The target was the regulatory protein GemA from Sphingobacteriaceae.

Target sequence: MARTYTTIFAICKAHQLDYKDVVREYTGGETDSLRSLTDYQVENLEARLKALSKGDFKPKPGDAQRKKFISLAGKMRWGTTTLQIVKALDNWCLKQKYRKKLNDLNEAELNVLLTVFEAKVYSQYLSGIHK

Starting nanobody, numbered sequentially along the chain: QVQLAETGGGLVQPGGARTLSCAASESLANAYFIGWYRQAPGKPRELVAEIDINGDLNYGDSLKGRFTISRDNAANTVNLQMNNLAPEDTALYYCNAEVEEGGDSVDYWGQGTQVTVSS

All structures and outcomes described here were computed, and none was verified by measurement.

## Trial 1: Y32F/I34A

In the binder's CDR1, Y32 lay against target Y5 and F9 and hydrogen-bonded to T6 and the Y5 backbone, while I34 made no lasting contact. Following Y32F/I34A, the complex showed improved predicted binding, and this variant became the parent sequence, the basis for further replacements.

F32 gave up the hydrogen bonds but packed against target Y5, T6 and F9. A34 made no steady contact either, and binder D104 lost its bond to the target R3 backbone. A nonpolar ring may have suited this aromatic patch, although an indirect effect of A34 could not be excluded.

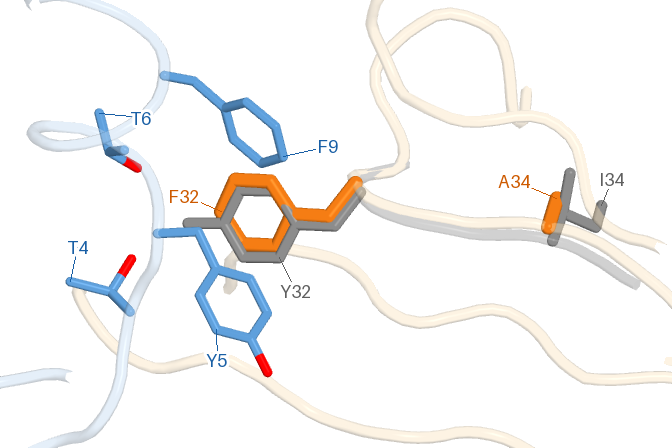
Y32F/I34A near target T4, Y5, T6 and F9, with old side chains gray, new ones orange and target residues blue. In every panel, a dashed line is a polar contact in that particular model; the text follows the consensus of the predictions, so the two can differ.

## Trial 2: L57I/S105R

L57 in CDR2 only grazed target K20, and S105 in CDR3 formed a backbone-to-backbone hydrogen bond with target R3. On this prediction, L57I/S105R would make binding about the same, so the parent sequence stayed.

I57 remained peripheral. R105 kept the backbone bond and added hydrogen bonds to target A2 and Y5, packing on Y5 and a salt bridge with D39. Binder E100 gained contact with target T4, but E98 lost its bond to Y5 and D104 its packing on A2. Gains and losses may have cancelled.

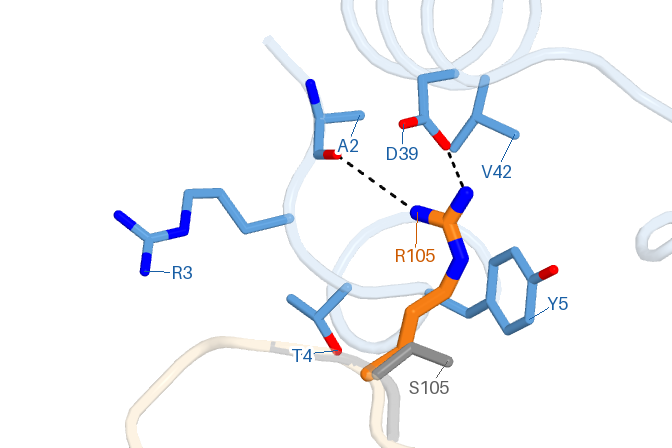
S105R beside target A2, R3, T4, Y5, D39 and V42.

## Trial 3: N54Y/E98D

N54 in CDR2 brushed target Y19. E98 in CDR3 packed against target Y5 and R35, hydrogen-bonding to the former and forming a salt bridge with the latter. Here N54Y/E98D sharply lowered predicted binding and was discarded.

No reliable pose emerged, so new contacts were unknown. Aspartate keeps the charge but may have been too short to reach R35, or tyrosine may have crowded position 54.

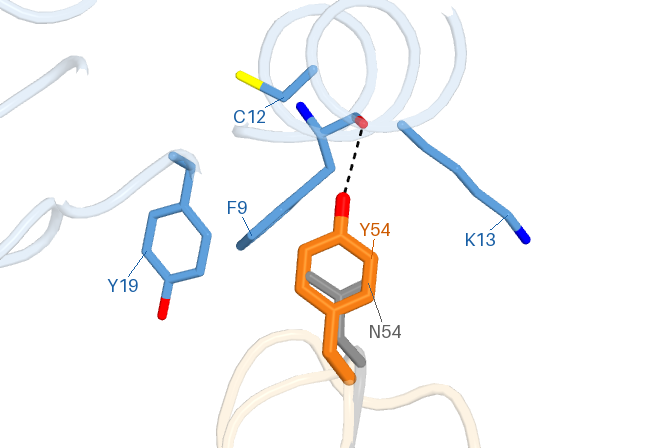
N54Y beside target F9, C12, K13 and Y19.

## Trial 4: F32L/E50P

Binder F32 rested on target Y5, T6 and F9, and E50 in CDR2 formed a salt bridge with target R35. After F32L/E50P, the binder was predicted to bind far more loosely, and the parent sequence was retained.

The complex could not be modelled with confidence. Leucine lacks a flat aromatic face, while proline removes the charge and can distort a strand. Either could have been responsible.

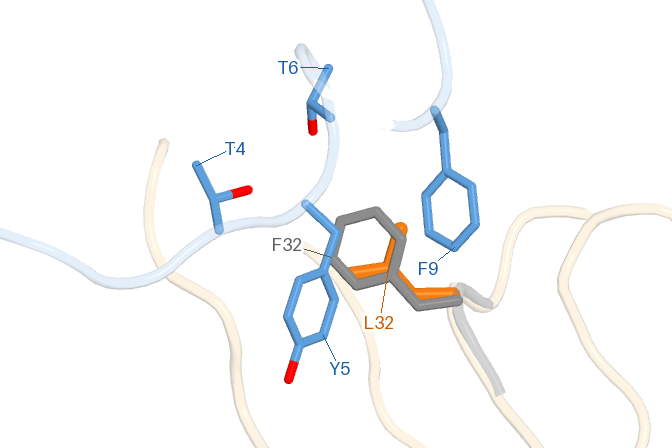
F32L laid onto the parent pose, with target T4, Y5, T6 and F9.

## Trial 5: N54M/D104N

Binder N54 had scant contact with target Y19, and D104 in CDR3 packed against target A2. Following N54M/D104N, the complex showed improved predicted binding, and both replacements entered the parent sequence.

M54 packed against target F9, K13 and Y19, while N104 kept the A2 contact. Binder D56 gained a salt bridge with target K20 and E100 gained packing on T6, though F33 lost contact with Y19. Flexible, nonpolar methionine plausibly filled space between the target helices, but its effect was not separated from that of N104.

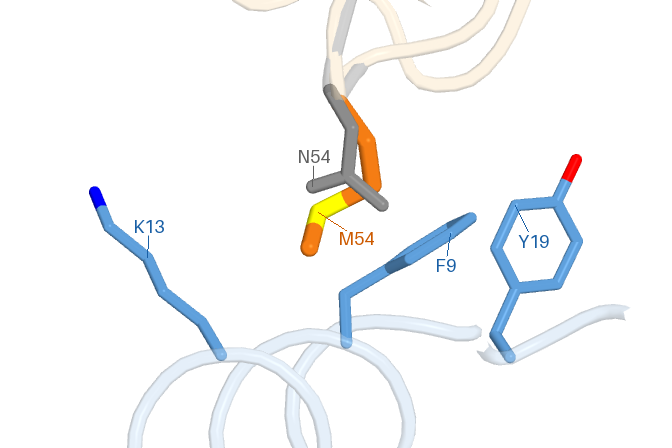
N54M with target F9, K13 and Y19, the old binder laid onto the new pose.

## Trial 6: F32Y/N96G

Binder F32 covered target Y5, T6 and F9, and N96 in CDR3 hydrogen-bonded to target R35. On this prediction, F32Y/N96G would make binding much weaker, and the pair was dropped.

No dependable pose was found. Tyrosine had been accommodated in the starting design, which cast some suspicion on glycine: it removed a partner for R35 and may have loosened the base of the loop.

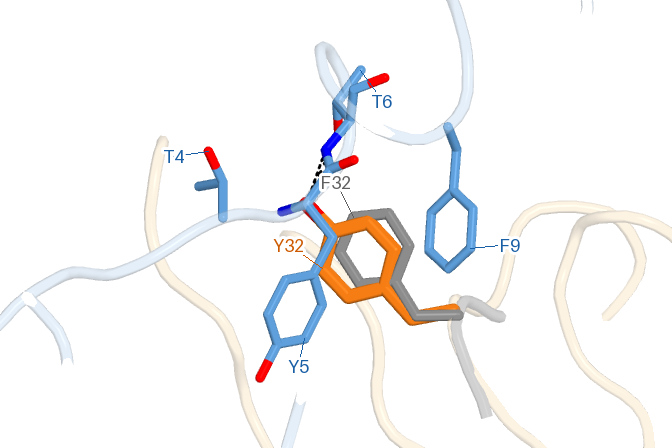
F32Y beside target T4, Y5, T6 and F9.

## Trial 7: F32Y/F33P/D56K

Binder F32 and F33 both packed against target Y5 and F9, with F32 also touching T6 and F33 reaching R35. Binder D56 paired with target K20 but sat near the like-charged D18. Here F32Y/F33P/D56K greatly lowered predicted binding, leaving the parent sequence unchanged.

The binder's placement was uncertain. Proline removed a central ring, and lysine could have repelled K20 despite complementing D18, so the loss could not be assigned to one replacement.

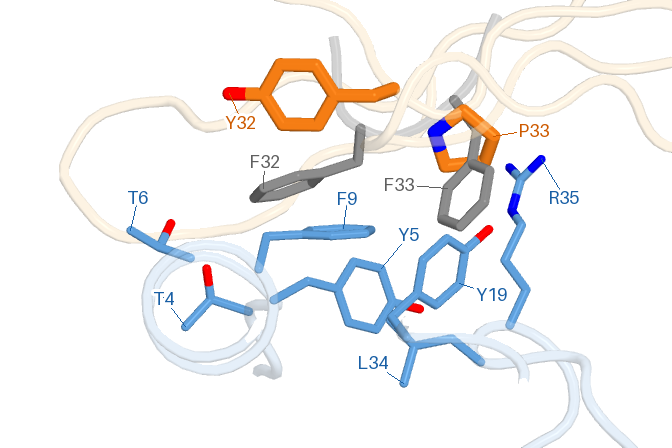
F32Y/F33P laid onto the parent pose, with target T4, Y5, T6, F9, Y19, L34 and R35.

## Trial 8: E50P/I53L

In CDR2, E50 paired with target R35, and I53 leaned on target F9. After E50P/I53L, the binder was expected to bind much more loosely, and neither replacement was kept.

There was no trustworthy pose. Both variants containing E50P had fared badly, making lost charge or backbone strain a likelier cause than the conservative I53L, though this was unproven.

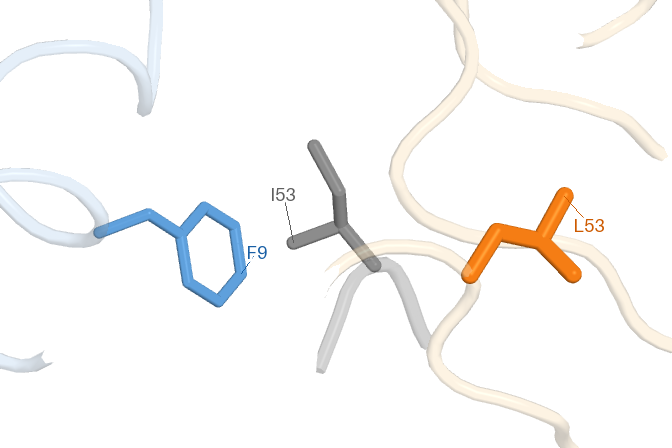
I53L laid onto the parent pose, with target F9.

## Trial 9: L57M/E100Y

Binder L57 skimmed target K20, while E100 in CDR3 hydrogen-bonded to target T6 and packed against it. Following L57M/E100Y, the complex showed severely impaired predicted binding, so the parent sequence stood.

The prediction settled on no clear pose. Since position 57 was peripheral and had accepted isoleucine, the likelier cause was exchanging a carboxylate, a good acceptor for threonine's hydroxyl, for a bulky ring.

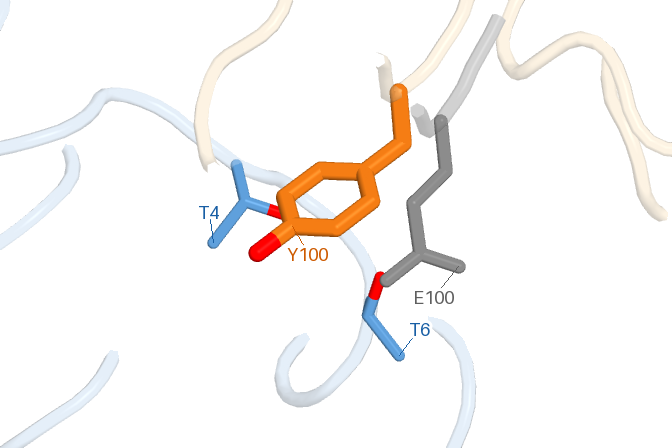
E100Y beside target T4 and T6.

## Trial 10: F32W/E100N

Binder F32 and E100 both touched target T6, with F32 also lying on Y5 and F9 and E100 supplying a hydrogen bond. On this prediction, F32W/E100N would make binding far weaker, and it was set aside.

Without a credible pose, the cause stayed open. Tryptophan may have been too large, or neutral asparagine a poorer partner for T6.

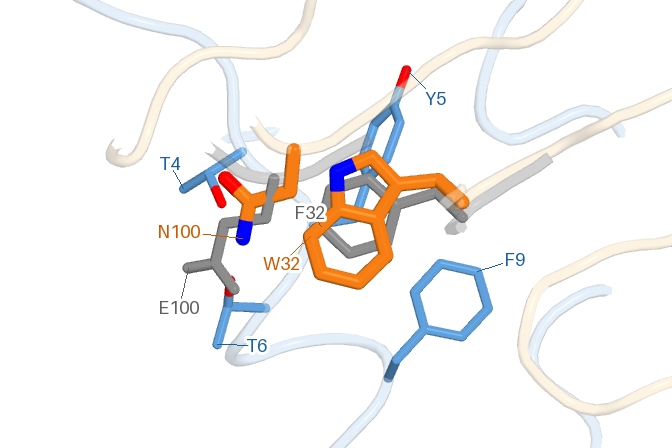
F32W/E100N beside target T4, Y5, T6 and F9.

## Trial 11: F32L/D107A

Binder F32 sat against target Y5, T6 and F9, and D107 in CDR3 formed a salt bridge with target R35. Here F32L/D107A lowered predicted binding steeply and was not carried forward.

The pose was unresolved. This repeated the poor showing of F32L with a different partner, suggesting that the ring mattered, although alanine also removed a polar side chain.

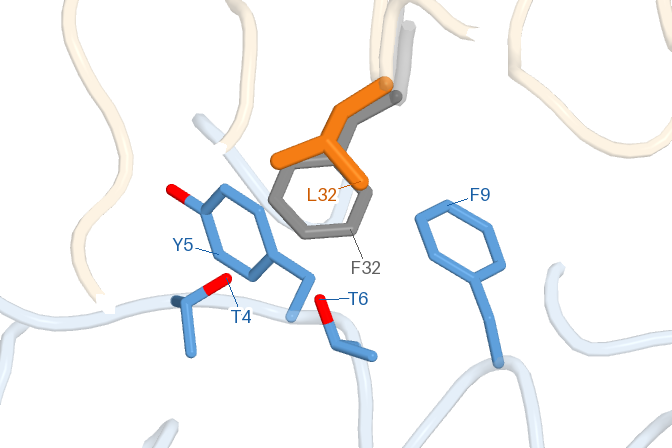
F32L beside target T4, Y5, T6 and F9.

## Trial 12: F33W/N58D/N104I

Binder F33 packed against target Y5, F9 and R35, N58 hydrogen-bonded to target K20, and N104 touched target A2. After F33W/N58D/N104I, the binder was predicted to bind tighter and became the parent sequence.

W33 kept the old contacts and extended to target L34, I104 stayed on A2, and D58 scarcely reached K20. Binder E100 gained a hydrogen bond to target T4 and S105 packed on Y5, while the D56 salt bridge and the packing of E98 on Y5 and E100 on T6 disappeared. Broader nonpolar coverage may have outweighed these losses, though no replacement was tested alone.

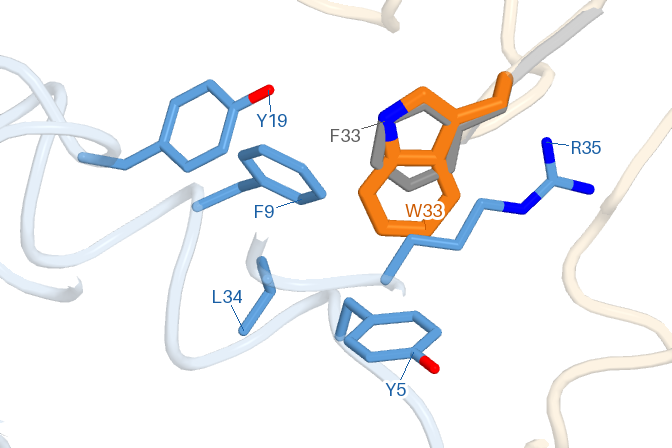
F33W with target Y5, F9, Y19, L34 and R35, the old binder laid onto the new pose.

## Trial 13: E100D/D107N

Binder E100 hydrogen-bonded to target T4 and T6, and D107 paired with target R35. Following E100D/D107N, the complex showed improved predicted binding, and the parent sequence took both replacements.

D100 kept both hydrogen bonds. N107 made no persistent contact, and binder N96 lost its bond to R35, so the contacts did not explain the gain. The D107 salt bridge was evidently dispensable here, perhaps because binder E50 and E98 still engaged R35.

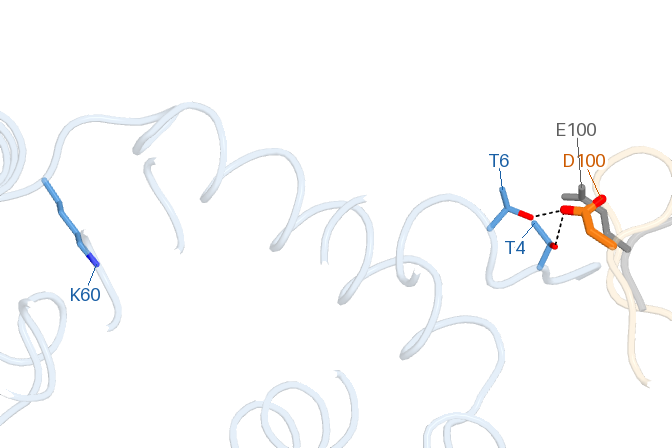
E100D beside target T4, T6 and K60.

## Trial 14: F32Y/D52E/M54N

Binder F32 packed on target Y5, T6 and F9, and D52 lay against target Y19 and hydrogen-bonded to it. M54 nestled among target F9, C12, K13 and Y19. On this prediction, F32Y/D52E/M54N would make binding much weaker, so the parent sequence was kept.

No convincing pose resulted. Undoing two previously adopted replacements may have cost packing, and the longer glutamate may have misaligned the bond to Y19.

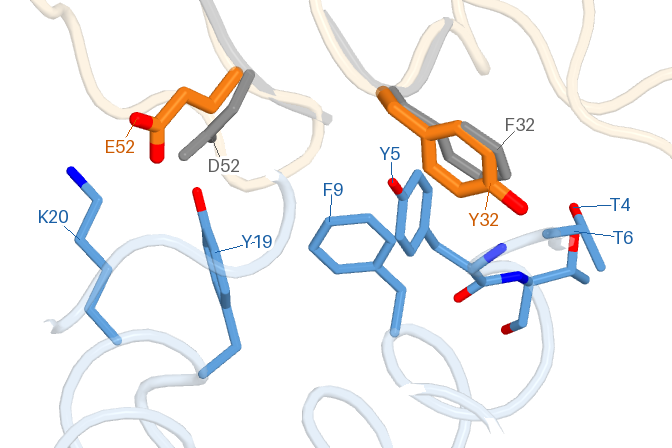
F32Y/D52E laid onto the parent pose, with target T4, Y5, T6, F9, Y19 and K20.

## Trial 15: M54Y/G103N

Binder M54 contacted target F9, C12, K13 and Y19, while G103 in CDR3 lightly touched target T4. Here M54Y/G103N strongly lowered predicted binding and was rejected.

The binder could not be placed reliably. As in trial 3, a rigid tyrosine may have fitted poorly at position 54, though losing glycine could also have strained the loop.

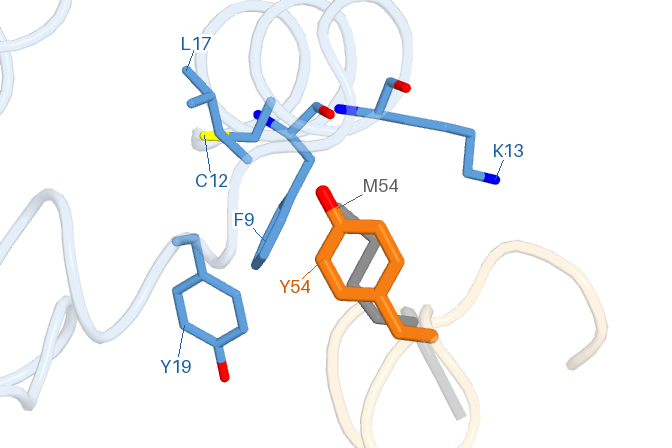
M54Y laid onto the parent pose, with target F9, C12, K13, L17 and Y19.

## Trial 16: D100N/S105Y

Binder D100 hydrogen-bonded to target T4 and T6, while S105 bonded backbone-to-backbone with target R3 and packed on Y5. After D100N/S105Y, the binder was expected to bind far more loosely, and the parent sequence remained.

The pose was again uncertain. Every variant lacking an acid at position 100 had fared badly, pointing to the lost charge. Position 105 had accepted a long arginine, but a rigid ring there could also have contributed.

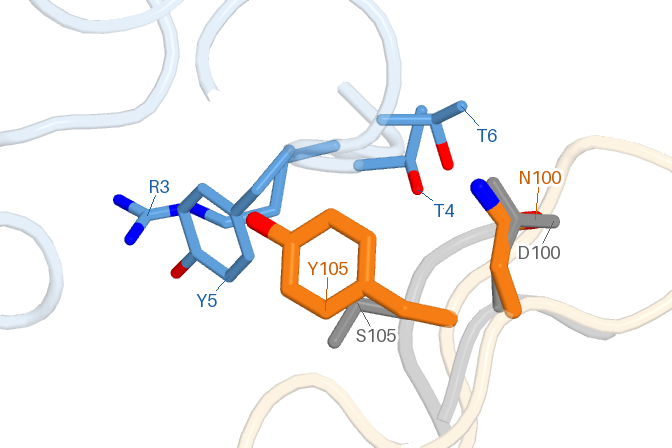
D100N/S105Y laid onto the parent pose, with target R3, T4, Y5 and T6.

## What the predictions favored

The best design came from trial 13, with a confidently modelled interface and far better predicted binding than the start. It carried Y32F/F33W/I34A/N54M/N58D/E100D/D104I/D107N.

Final sequence: QVQLAETGGGLVQPGGARTLSCAASESLANAFWAGWYRQAPGKPRELVAEIDIMGDLDYGDSLKGRFTISRDNAANTVNLQMNNLAPEDTALYYCNAEVDEGGISVNYWGQGTQVTVSS

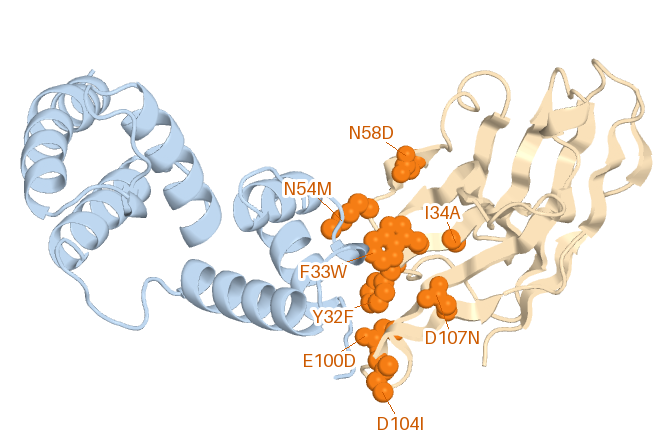
The final complex, with the target pale blue, the binder pale orange and side chains that differ from the start as orange spheres.

The predictions favored nonpolar packing around target Y5 and F9: phenylalanine at binder position 32, tryptophan at 33 extending to target L34 and R35, isoleucine at 53, and flexible methionine at 54 reaching target C12, K13 and Y19. Acidic side chains supplied the polar contacts, with binder E50 and E98 facing target R35, D52 bonding to Y19, and D100 to T4 and T6. Binder I104 and S105 held the target's N-terminal segment through packing and a backbone hydrogen bond.

Extra contacts from R105 brought no predicted gain, and the salt bridges from binder positions 56 and 107 were expendable. Because replacements always came in groups, the warnings remained tentative: the predictions argued against leucine, tryptophan or a return to tyrosine at 32, proline at 33 or 50, tyrosine at 54, glycine at 96, altered side-chain length at 52 or 98, and loss of the acid at 100.